# Tuning a minibinder against a Globicatella acetyltransferase

A tryptophan, with its broad indole ring, was the most distinctive residue of this site. It sat on a loop of the target, an acetyltransferase from Globicatella sulfidifaciens (possibly just one domain of it), near a helix bearing glutamates.

The target sequence: MITIKRIERISPEVQLPNYPFKVFGRLIPTYDGSQWHYHKEILPTSEWQEMTFPDEDYQYEEMKTNHYFVGAYNEQEECVALAIFQDDWFKYLYLSDIKVMPHYRKMGIASMLIAEGKKIASDNQYQGLYTIAQDNNLAACELYLANQFEIGGLNTRSYDFTPQQNKHDIYFYLNSLN

The starting binder, 71 residues long: MEFLKFLPKEEAKEVLYEIAKERAKILRKKIWALQDTGASLAAIQAAQQEYREAHEQYVRNLRAIERRPPD

The two are predicted to dock like this:
């Protein structure tokens, strides 16, 4: 049984590490002037890699005026997943981080965290959520699409002149009343 | 914020947080109002900068309280 809680106090949960994710394909969005479309490009198995983002050092007391922390807990009251939402100047609350321990993946925990995020957004007069995923993090892109996020933007230039130059940022939006 | 100097350390942090939280809400609503009225990008960006500066001030004030001797 998984319990979702809003985190109100400094605790070890805000210091969960970034776990590895597989790079096995990419989402390719296109905009035709009125609607977004997409397809998936799956890499040959020999090209699959693992990637891990650098760990964050979240400063909860500094962040809590405009960030919302949500944890998922197992029956031993251990935190197994974390989502961070933050106030934004758009009318969407920004989902800035979401992490699930590998042992707990594919149990719908990320979707439970997103559902709590929708409640937080509604409580704070936002119209929904948004988030950004790199196109080569296909698992994250699929998670957001499975949670009824819709593509609303693509930045093909975010990583120009860096070693990451082939990556693109995809913007996903979810209205609270959908 | 001179009032905070007269409070115990933990109480001062709680009061600071509540003030900063309310100011952040006000500044965010200001940005939304500018967007709703079609204000220029420059006006919106100035309000966004005001929001960032308010948060930086909160962090500076929090750190100053944390450096105080124990209650």
């Amino acid at each position: 049984m998984i319990t979702i809680k809003r985190i109100e106090r400094i605790s070890p949960e805000v210091q969960l590490p970034n776990y590895p994710f597989k790079v096995f394909g990419r989402l390719i969005p296109t905009y035709d002037g009125s609607q977004w479309h997409y397809h998936k490009e799956i890499l040959p198995t020999s090209e699959w890699q693992e990637m891990t983002f650098p760990d964050e050092d979240y400063q909860y007391e500094e962040m809590k005026t405009n960030h919302y922390f949500v944890g998922a807990y197992n029956e031993q009251e251990e935190c197994v997943a974390l989502a961070i939402f933050q106030d934004d100047w758009f009318k969407y609350l920004y989902l800035s981080d979401i992490k699930v321990m590998p042992h707990y993946r594919k149990m719908g925990i990320a979707s439970m965290l997103i559902a709590e995020g929708k409640k937080i957004a509604s409580d704070n007069q936002y119209q929904g959520l948004y988030t950004i995923a790199q196109d080569n993090n296909l698992a994250a892109c699929e998670l957001y699409l499975a949670n009824q996020f819709e593509i609303g933007g693509l930045n093909t230039r975010s990583y120009d002149f860096t070693p990451q130059q082939n990556k693109h940022d995809i913007y996903f939006y979810l209205n609270s009343l959908n | 914020m001179e009032f905070l100097k007269f409070l115990p350390k933990e109480e001062a942090k709680e009061v600071l947080y509540e003030i900063a939280k309310e100011r952040a809400k006000i500044l965010r609503k200001k940005i939304w109002a500018l967007q709703d009225t079609g204000a220029s990008l420059a006006a919106i960006q100035a309000a966004q900068q005001e929001y960032r500066e308010a948060h930086e001030q909160y962090v500076r004030n929090l750190r100053a309280i944390e450096r105080r001797p124990p209650d």

Every structure and binding outcome here was estimated by computer, and none was measured.

The binder's second helix lay mainly against the target's loops around Trp89 and Tyr126, while its third faced Glu61, Glu62 and Thr65. Each trial made one or more swaps in the incumbent, the best design up to that point.

## Trial 1: Position 36

Swapping aspartate 36 to glutamate sent predicted binding sharply downward. On the second helix, Asp36 had formed a salt bridge with the target's Lys91. Glutamate kept the charge and added just one carbon, yet the variant could not be placed reliably on the target, leaving the loss unexplained.

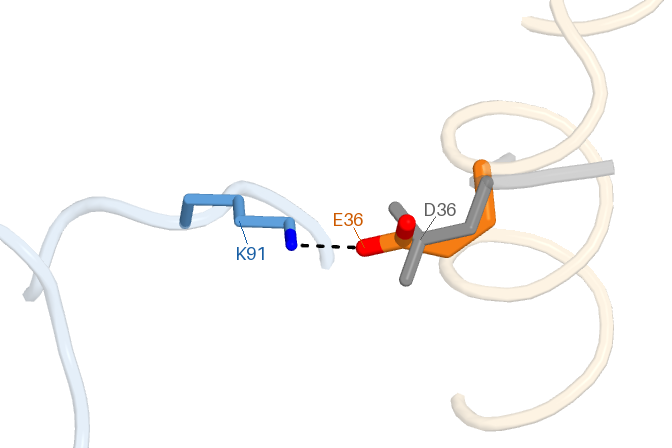
Aspartate 36 to glutamate beside Lys91, with the old side chain in gray, the new one in orange and the target in blue. In every panel, a dashed line is a polar contact in that particular model; the text goes by what most predictions agree on, which may be fewer bonds.

## Trial 2: Position 31

For isoleucine 31 to leucine, the predicted outcome was a large loss of affinity. Ile31, also on the second helix, had rested against the target's Trp89, and no dependable complex emerged with leucine. The two are equally greasy but branch at different carbons, so shape probably mattered against that flat ring.

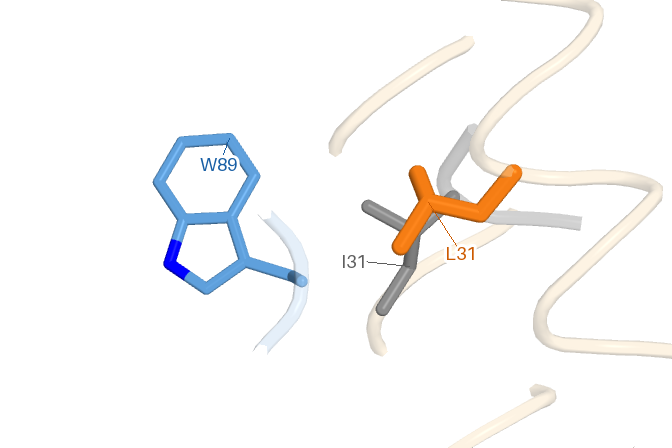
Isoleucine 31 to leucine next to the target's Trp89.

## Trial 3: Position 59

Valine 59 to threonine was computed to be about equivalent to the incumbent, which stayed. Both side chains leaned on the target's Glu62 from the third helix. Threonine has nearly valine's shape, and the spot seemed to tolerate a neutral hydroxyl.

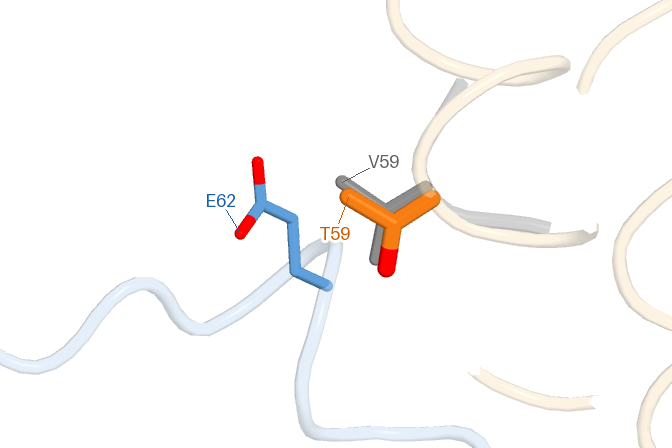
Valine 59 to threonine next to the target's Glu62.

## Trial 4: Position 28

With arginine 28 changed to methionine, the binder was expected to attach far less firmly. From the second helix, Arg28 had packed against the target's Asp87 and Tyr126, making a salt bridge to the first and a hydrogen bond to the second. The variant's position was uncertain, plausibly because methionine offered length without the charge or hydrogen-bond donors.

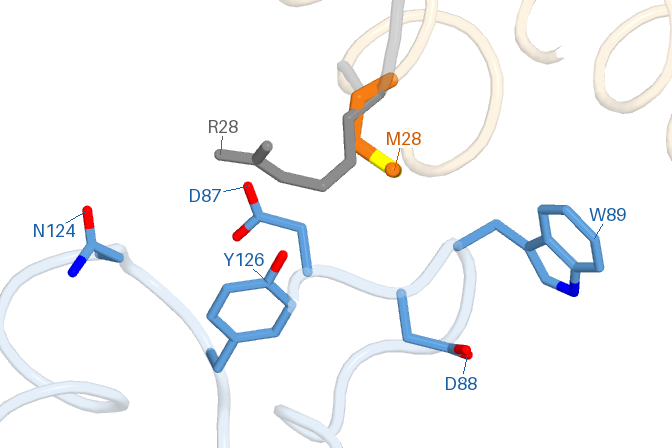
Arginine 28 to methionine among the target's Asp87, Trp89 and Tyr126.

## Trial 5: Position 59

Valine 59 to aspartate pushed modelled binding steeply down. Valine's contact with the target's Glu62 gave way to a complex too uncertain to read. Since threonine had been tolerated, the likely trouble was a negative charge beside another carboxylate.

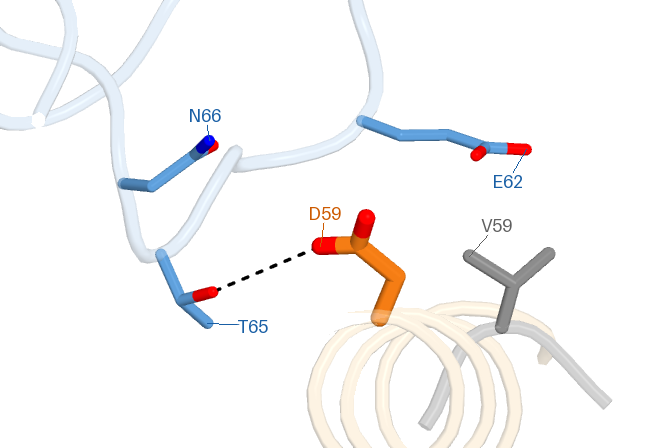
Valine 59 to aspartate near the target's Glu62, Thr65 and Asn66.

## Trial 6: Position 57

Glutamine 57 to glutamate brought a predicted gain of affinity and became the incumbent. Neither residue at this third-helix position touched the target consistently, so the contacts did not explain the gain. An effect on the binder's own helix was one possibility.

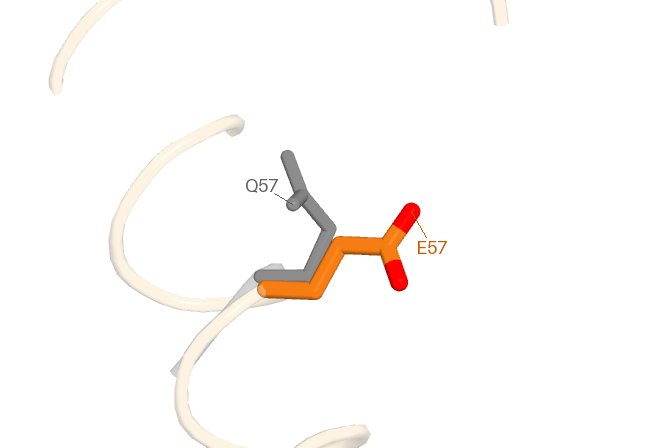
Glutamine 57 to glutamate, with no target residue close enough to draw.

## Trial 7: Positions 51, 58 and 62

Tyrosine 51 to arginine, tyrosine 58 to lysine and leucine 62 to glycine together were predicted to bind far worse than the incumbent. All three sat on the third helix. Tyr51 had touched the target's Trp89, and Leu62 its Glu61 and Glu62. Tyr58 had hydrogen-bonded to the backbone of Glu61 while lying against Glu62 and Thr65.

No trustworthy arrangement remained. Stripping so much packing surface was a likely cause, though no single swap could be blamed.

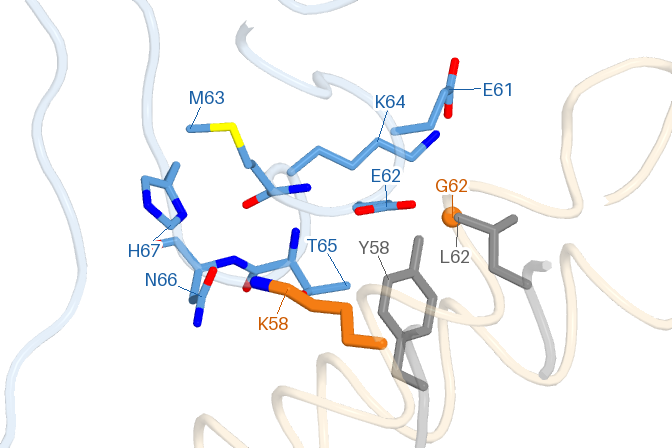
Tyrosine 58 to lysine and leucine 62 to glycine near the target's Glu61, Glu62 and Thr65, with the variant laid onto the earlier design's pose.

## Trial 8: Position 52

Carrying arginine 52 to lysine, the binder was expected to hold about as firmly as before, and the swap was not kept. Arg52 had reached from the third helix to the target's Trp89, whereas lysine made no lasting contact. That touch apparently contributed little.

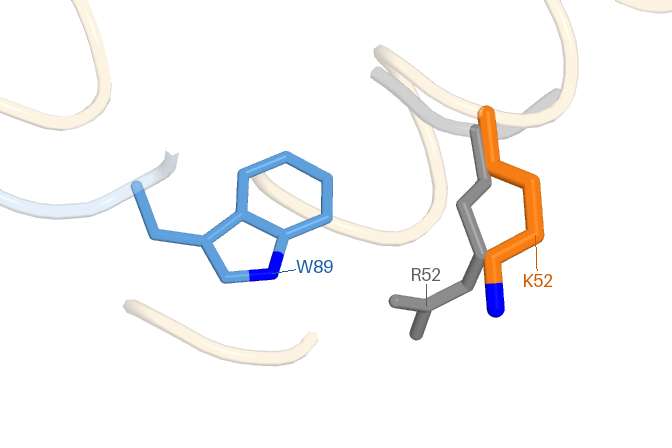
Arginine 52 to lysine near the target's Trp89.

## Trial 9: Positions 17, 20 and 32

With tyrosine 17 to aspartate, alanine 20 to tyrosine and tryptophan 32 to methionine, computed binding fell a long way. Along the second helix, Tyr17 had covered the target's Lys64 and Thr65, and Ala20 had grazed Thr65. Trp32 had hydrogen-bonded to the target's loop backbone at Phe90 and packed against Lys91, Gln125 and Tyr126.

The variant had no convincing placement. Lost aromatic rings or new bulk at position 20 could have been responsible.

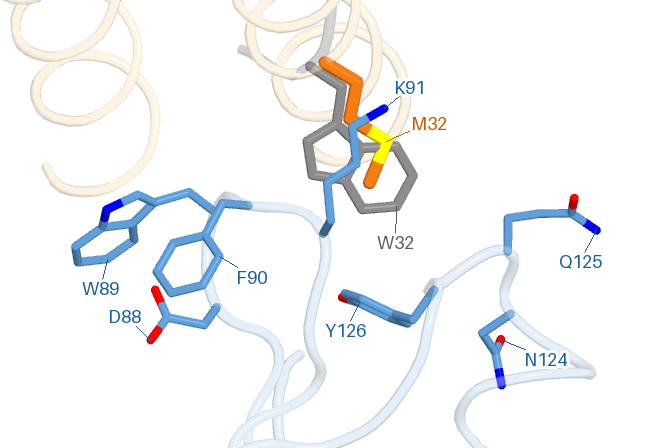
Tryptophan 32 to methionine among the target's Trp89, Phe90, Lys91, Gln125 and Tyr126.

## Trial 10: Position 20

The prediction for alanine 20 to glycine was higher affinity, and it joined Glu57 in the incumbent. Both residues only brushed the target's Thr65. Removing a methyl group may have let the helices settle together, but the contacts showed no clear reason.

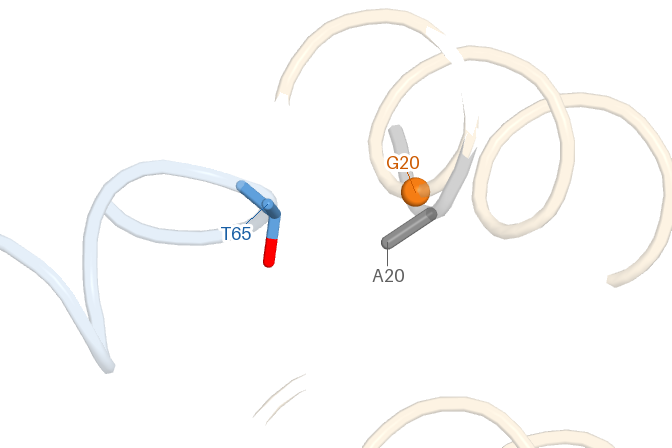
Alanine 20 to glycine near the target's Thr65.

## Trial 11: Positions 29, 32 and 36

Lysine 29 to asparagine, tryptophan 32 to valine and aspartate 36 to glutamate came out far worse than the incumbent in predicted binding. Position 29, on the second helix, lost a faint touch on the target's Gln125. Val32 barely reached Trp89 and Lys91, giving up tryptophan's backbone hydrogen bond and broad packing.

Glu36 packed against Lys91 and kept the salt bridge, so glutamate could make that pairing. Losing the indole looked costly, but Glu36 had also fared badly alone, and the blame could not be divided.

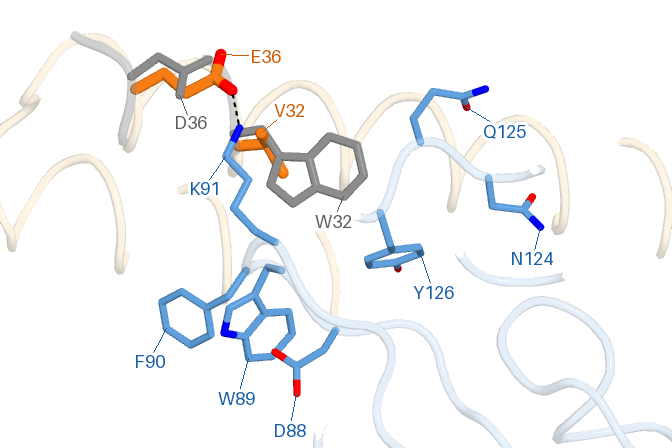
Tryptophan 32 to valine and aspartate 36 to glutamate by the target's Trp89, Phe90, Lys91, Gln125 and Tyr126.

## Trial 12: Position 58

After swapping tyrosine 58 to leucine, the binder was modelled to attach less firmly. Leucine still met the target's Thr65 but lost the packing on Glu62 and the hydrogen bond to Glu61's backbone. The binder's Leu62 also left both glutamates, and its Gln35 lost a hydrogen bond to Trp89's backbone, although its Arg63 gained packing on Glu62. Tyrosine's ring and hydroxyl seemed to seat the whole helix.

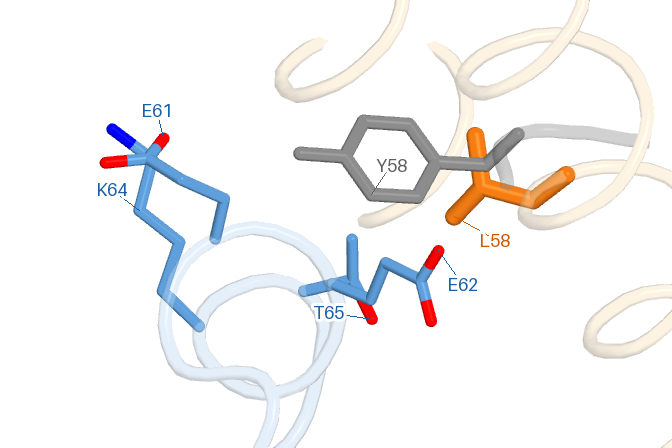
Tyrosine 58 to leucine facing the target's Glu61, Glu62, Lys64 and Thr65.

## Trial 13: Position 52

Arginine 52 to lysine, now on the Gly20 incumbent, moved predicted binding in neither direction and was set aside. Lysine again lacked arginine's contact with the target's Trp89, at no evident cost.

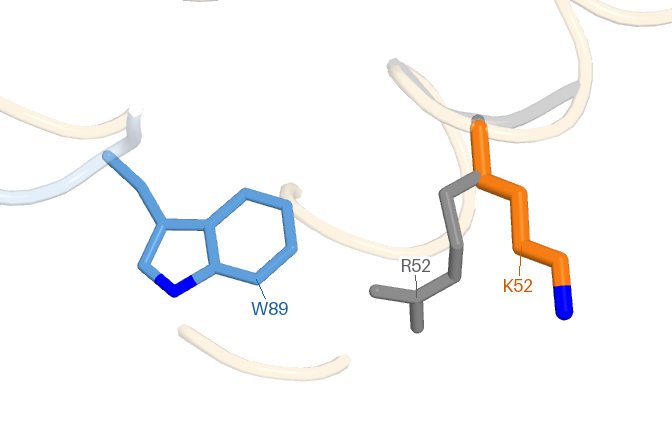
Arginine 52 to lysine beside the target's Trp89.

## Trial 14: Position 66

For glutamate 66 to aspartate, the computed outcome was essentially unchanged affinity, so the incumbent stood. Glu66, on the third helix, had skimmed the target's Glu61, and aspartate put a like charge close to it. Meanwhile the binder's Lys13 gained a salt bridge to Glu61, perhaps offsetting the repulsion.

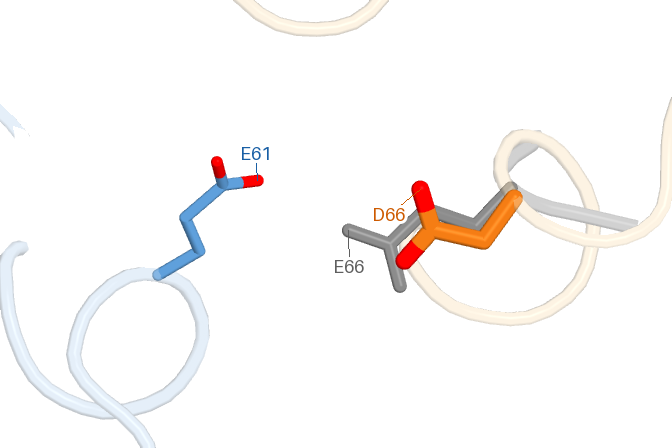
Glutamate 66 to aspartate near the target's Glu61.

## Trial 15: Position 51

Tyrosine 51 to leucine was predicted to bind worse than the incumbent. Tyrosine had lain against the target's Trp89, but leucine made no steady contact, and the binder's Gln35 lost its hydrogen bond to that residue's backbone. A shorter, nonaromatic side chain probably could not span the gap.

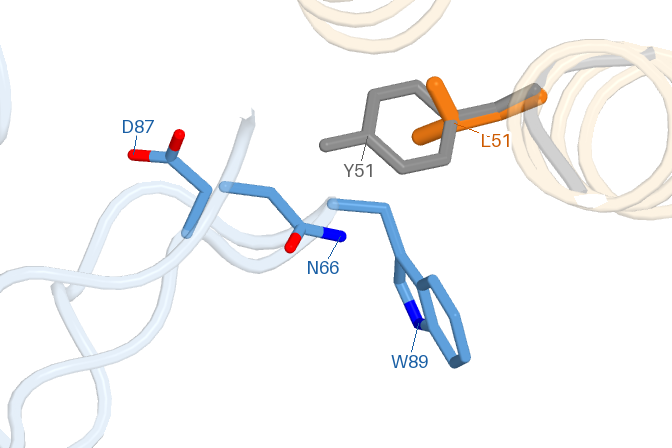
Tyrosine 51 to leucine near the target's Asn66, Asp87 and Trp89.

## Trial 16: Positions 35, 52 and 66

Carrying glutamine 35 to glutamate, arginine 52 to lysine and glutamate 66 to lysine, the binder was expected to attach more firmly, and all three entered the incumbent. On the second helix, Glu35 gave up the hydrogen bond to the target's Trp89 backbone and only grazed Lys91. Lys52 packed on Trp89 as arginine had, and Lys66 formed a salt bridge with Glu61.

Elsewhere in the binder, Lys13 also paired with Glu61, Trp32 gained packing on Phe90, and Tyr51 hydrogen-bonded to Asp87's backbone. The charge reversal at 66 was an appealing explanation, especially as Lys52 alone had been neutral, but it was never isolated.

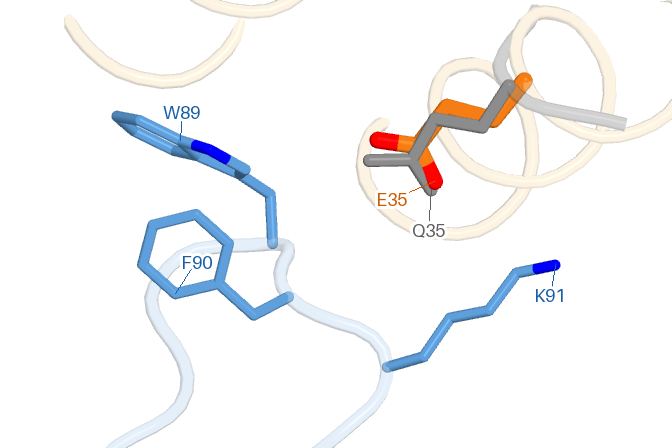
Glutamine 35 to glutamate by the target's Trp89, Phe90 and Lys91.

## Trial 17: Position 63

Arginine 63 to alanine left modelled binding roughly level, and the incumbent kept its arginine. The swap removed a salt bridge from the third helix to the target's Glu62. Exposed ion pairs often add little because water competes for them, which may have applied here.

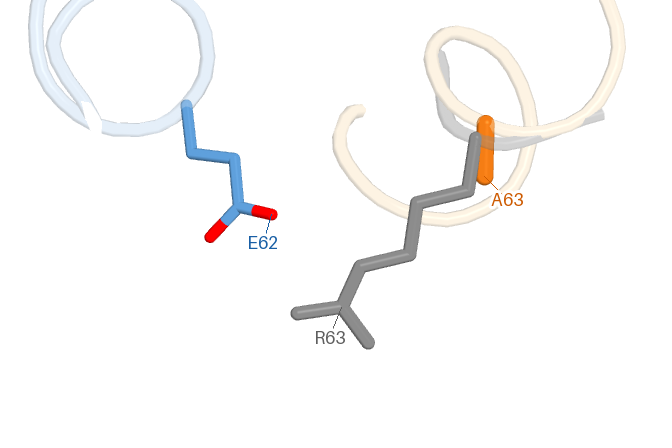
Arginine 63 to alanine near the target's Glu62.

## What this target wants

The best design came from trial 16 and carried Gly20, Glu35, Lys52, Glu57 and Lys66. It was predicted to bind far better than the start, with a confidently modelled interface.

Its sequence: MEFLKFLPKEEAKEVLYEIGKERAKILRKKIWALEDTGASLAAIQAAQQEYKEAHEEYVRNLRAIKRRPPD

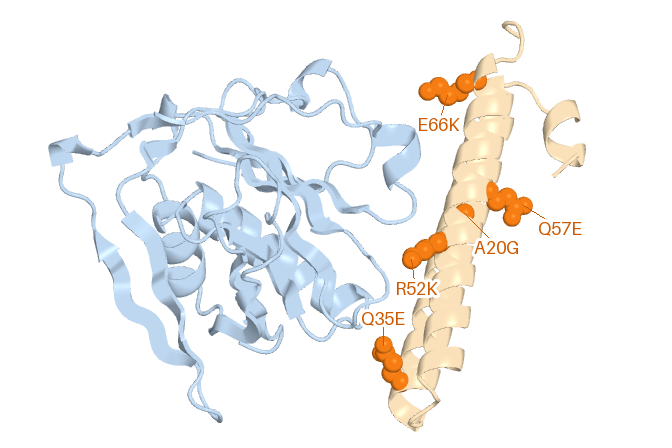
The final complex, with the target in pale blue, the binder in pale orange and the side chains that differ from the start as orange spheres.

At the target's loops, the predictions favored arginine at binder position 28 for Asp87 and Tyr126, isoleucine at 31 and tyrosine at 51 against Trp89, and the short aspartate at 36 for Lys91. Trp32 tied into the loop backbone and seemed worth keeping, though it was only replaced alongside other swaps.

At the target's helix, they favored tyrosine at 58 and a small, uncharged residue at 59. Tyr17 and Leu62 supplied packing and Lys13 and Lys66 met Glu61, although none was tested alone in that role. Gly20 and Glu57 helped for unclear reasons, while position 52 accepted either arginine or lysine and 63 tolerated alanine.

The predictions argued against an acid at 59, methionine at 28, and leucine in place of the tyrosines at 51 and 58. Even conservative swaps at 31 and 36 were best avoided.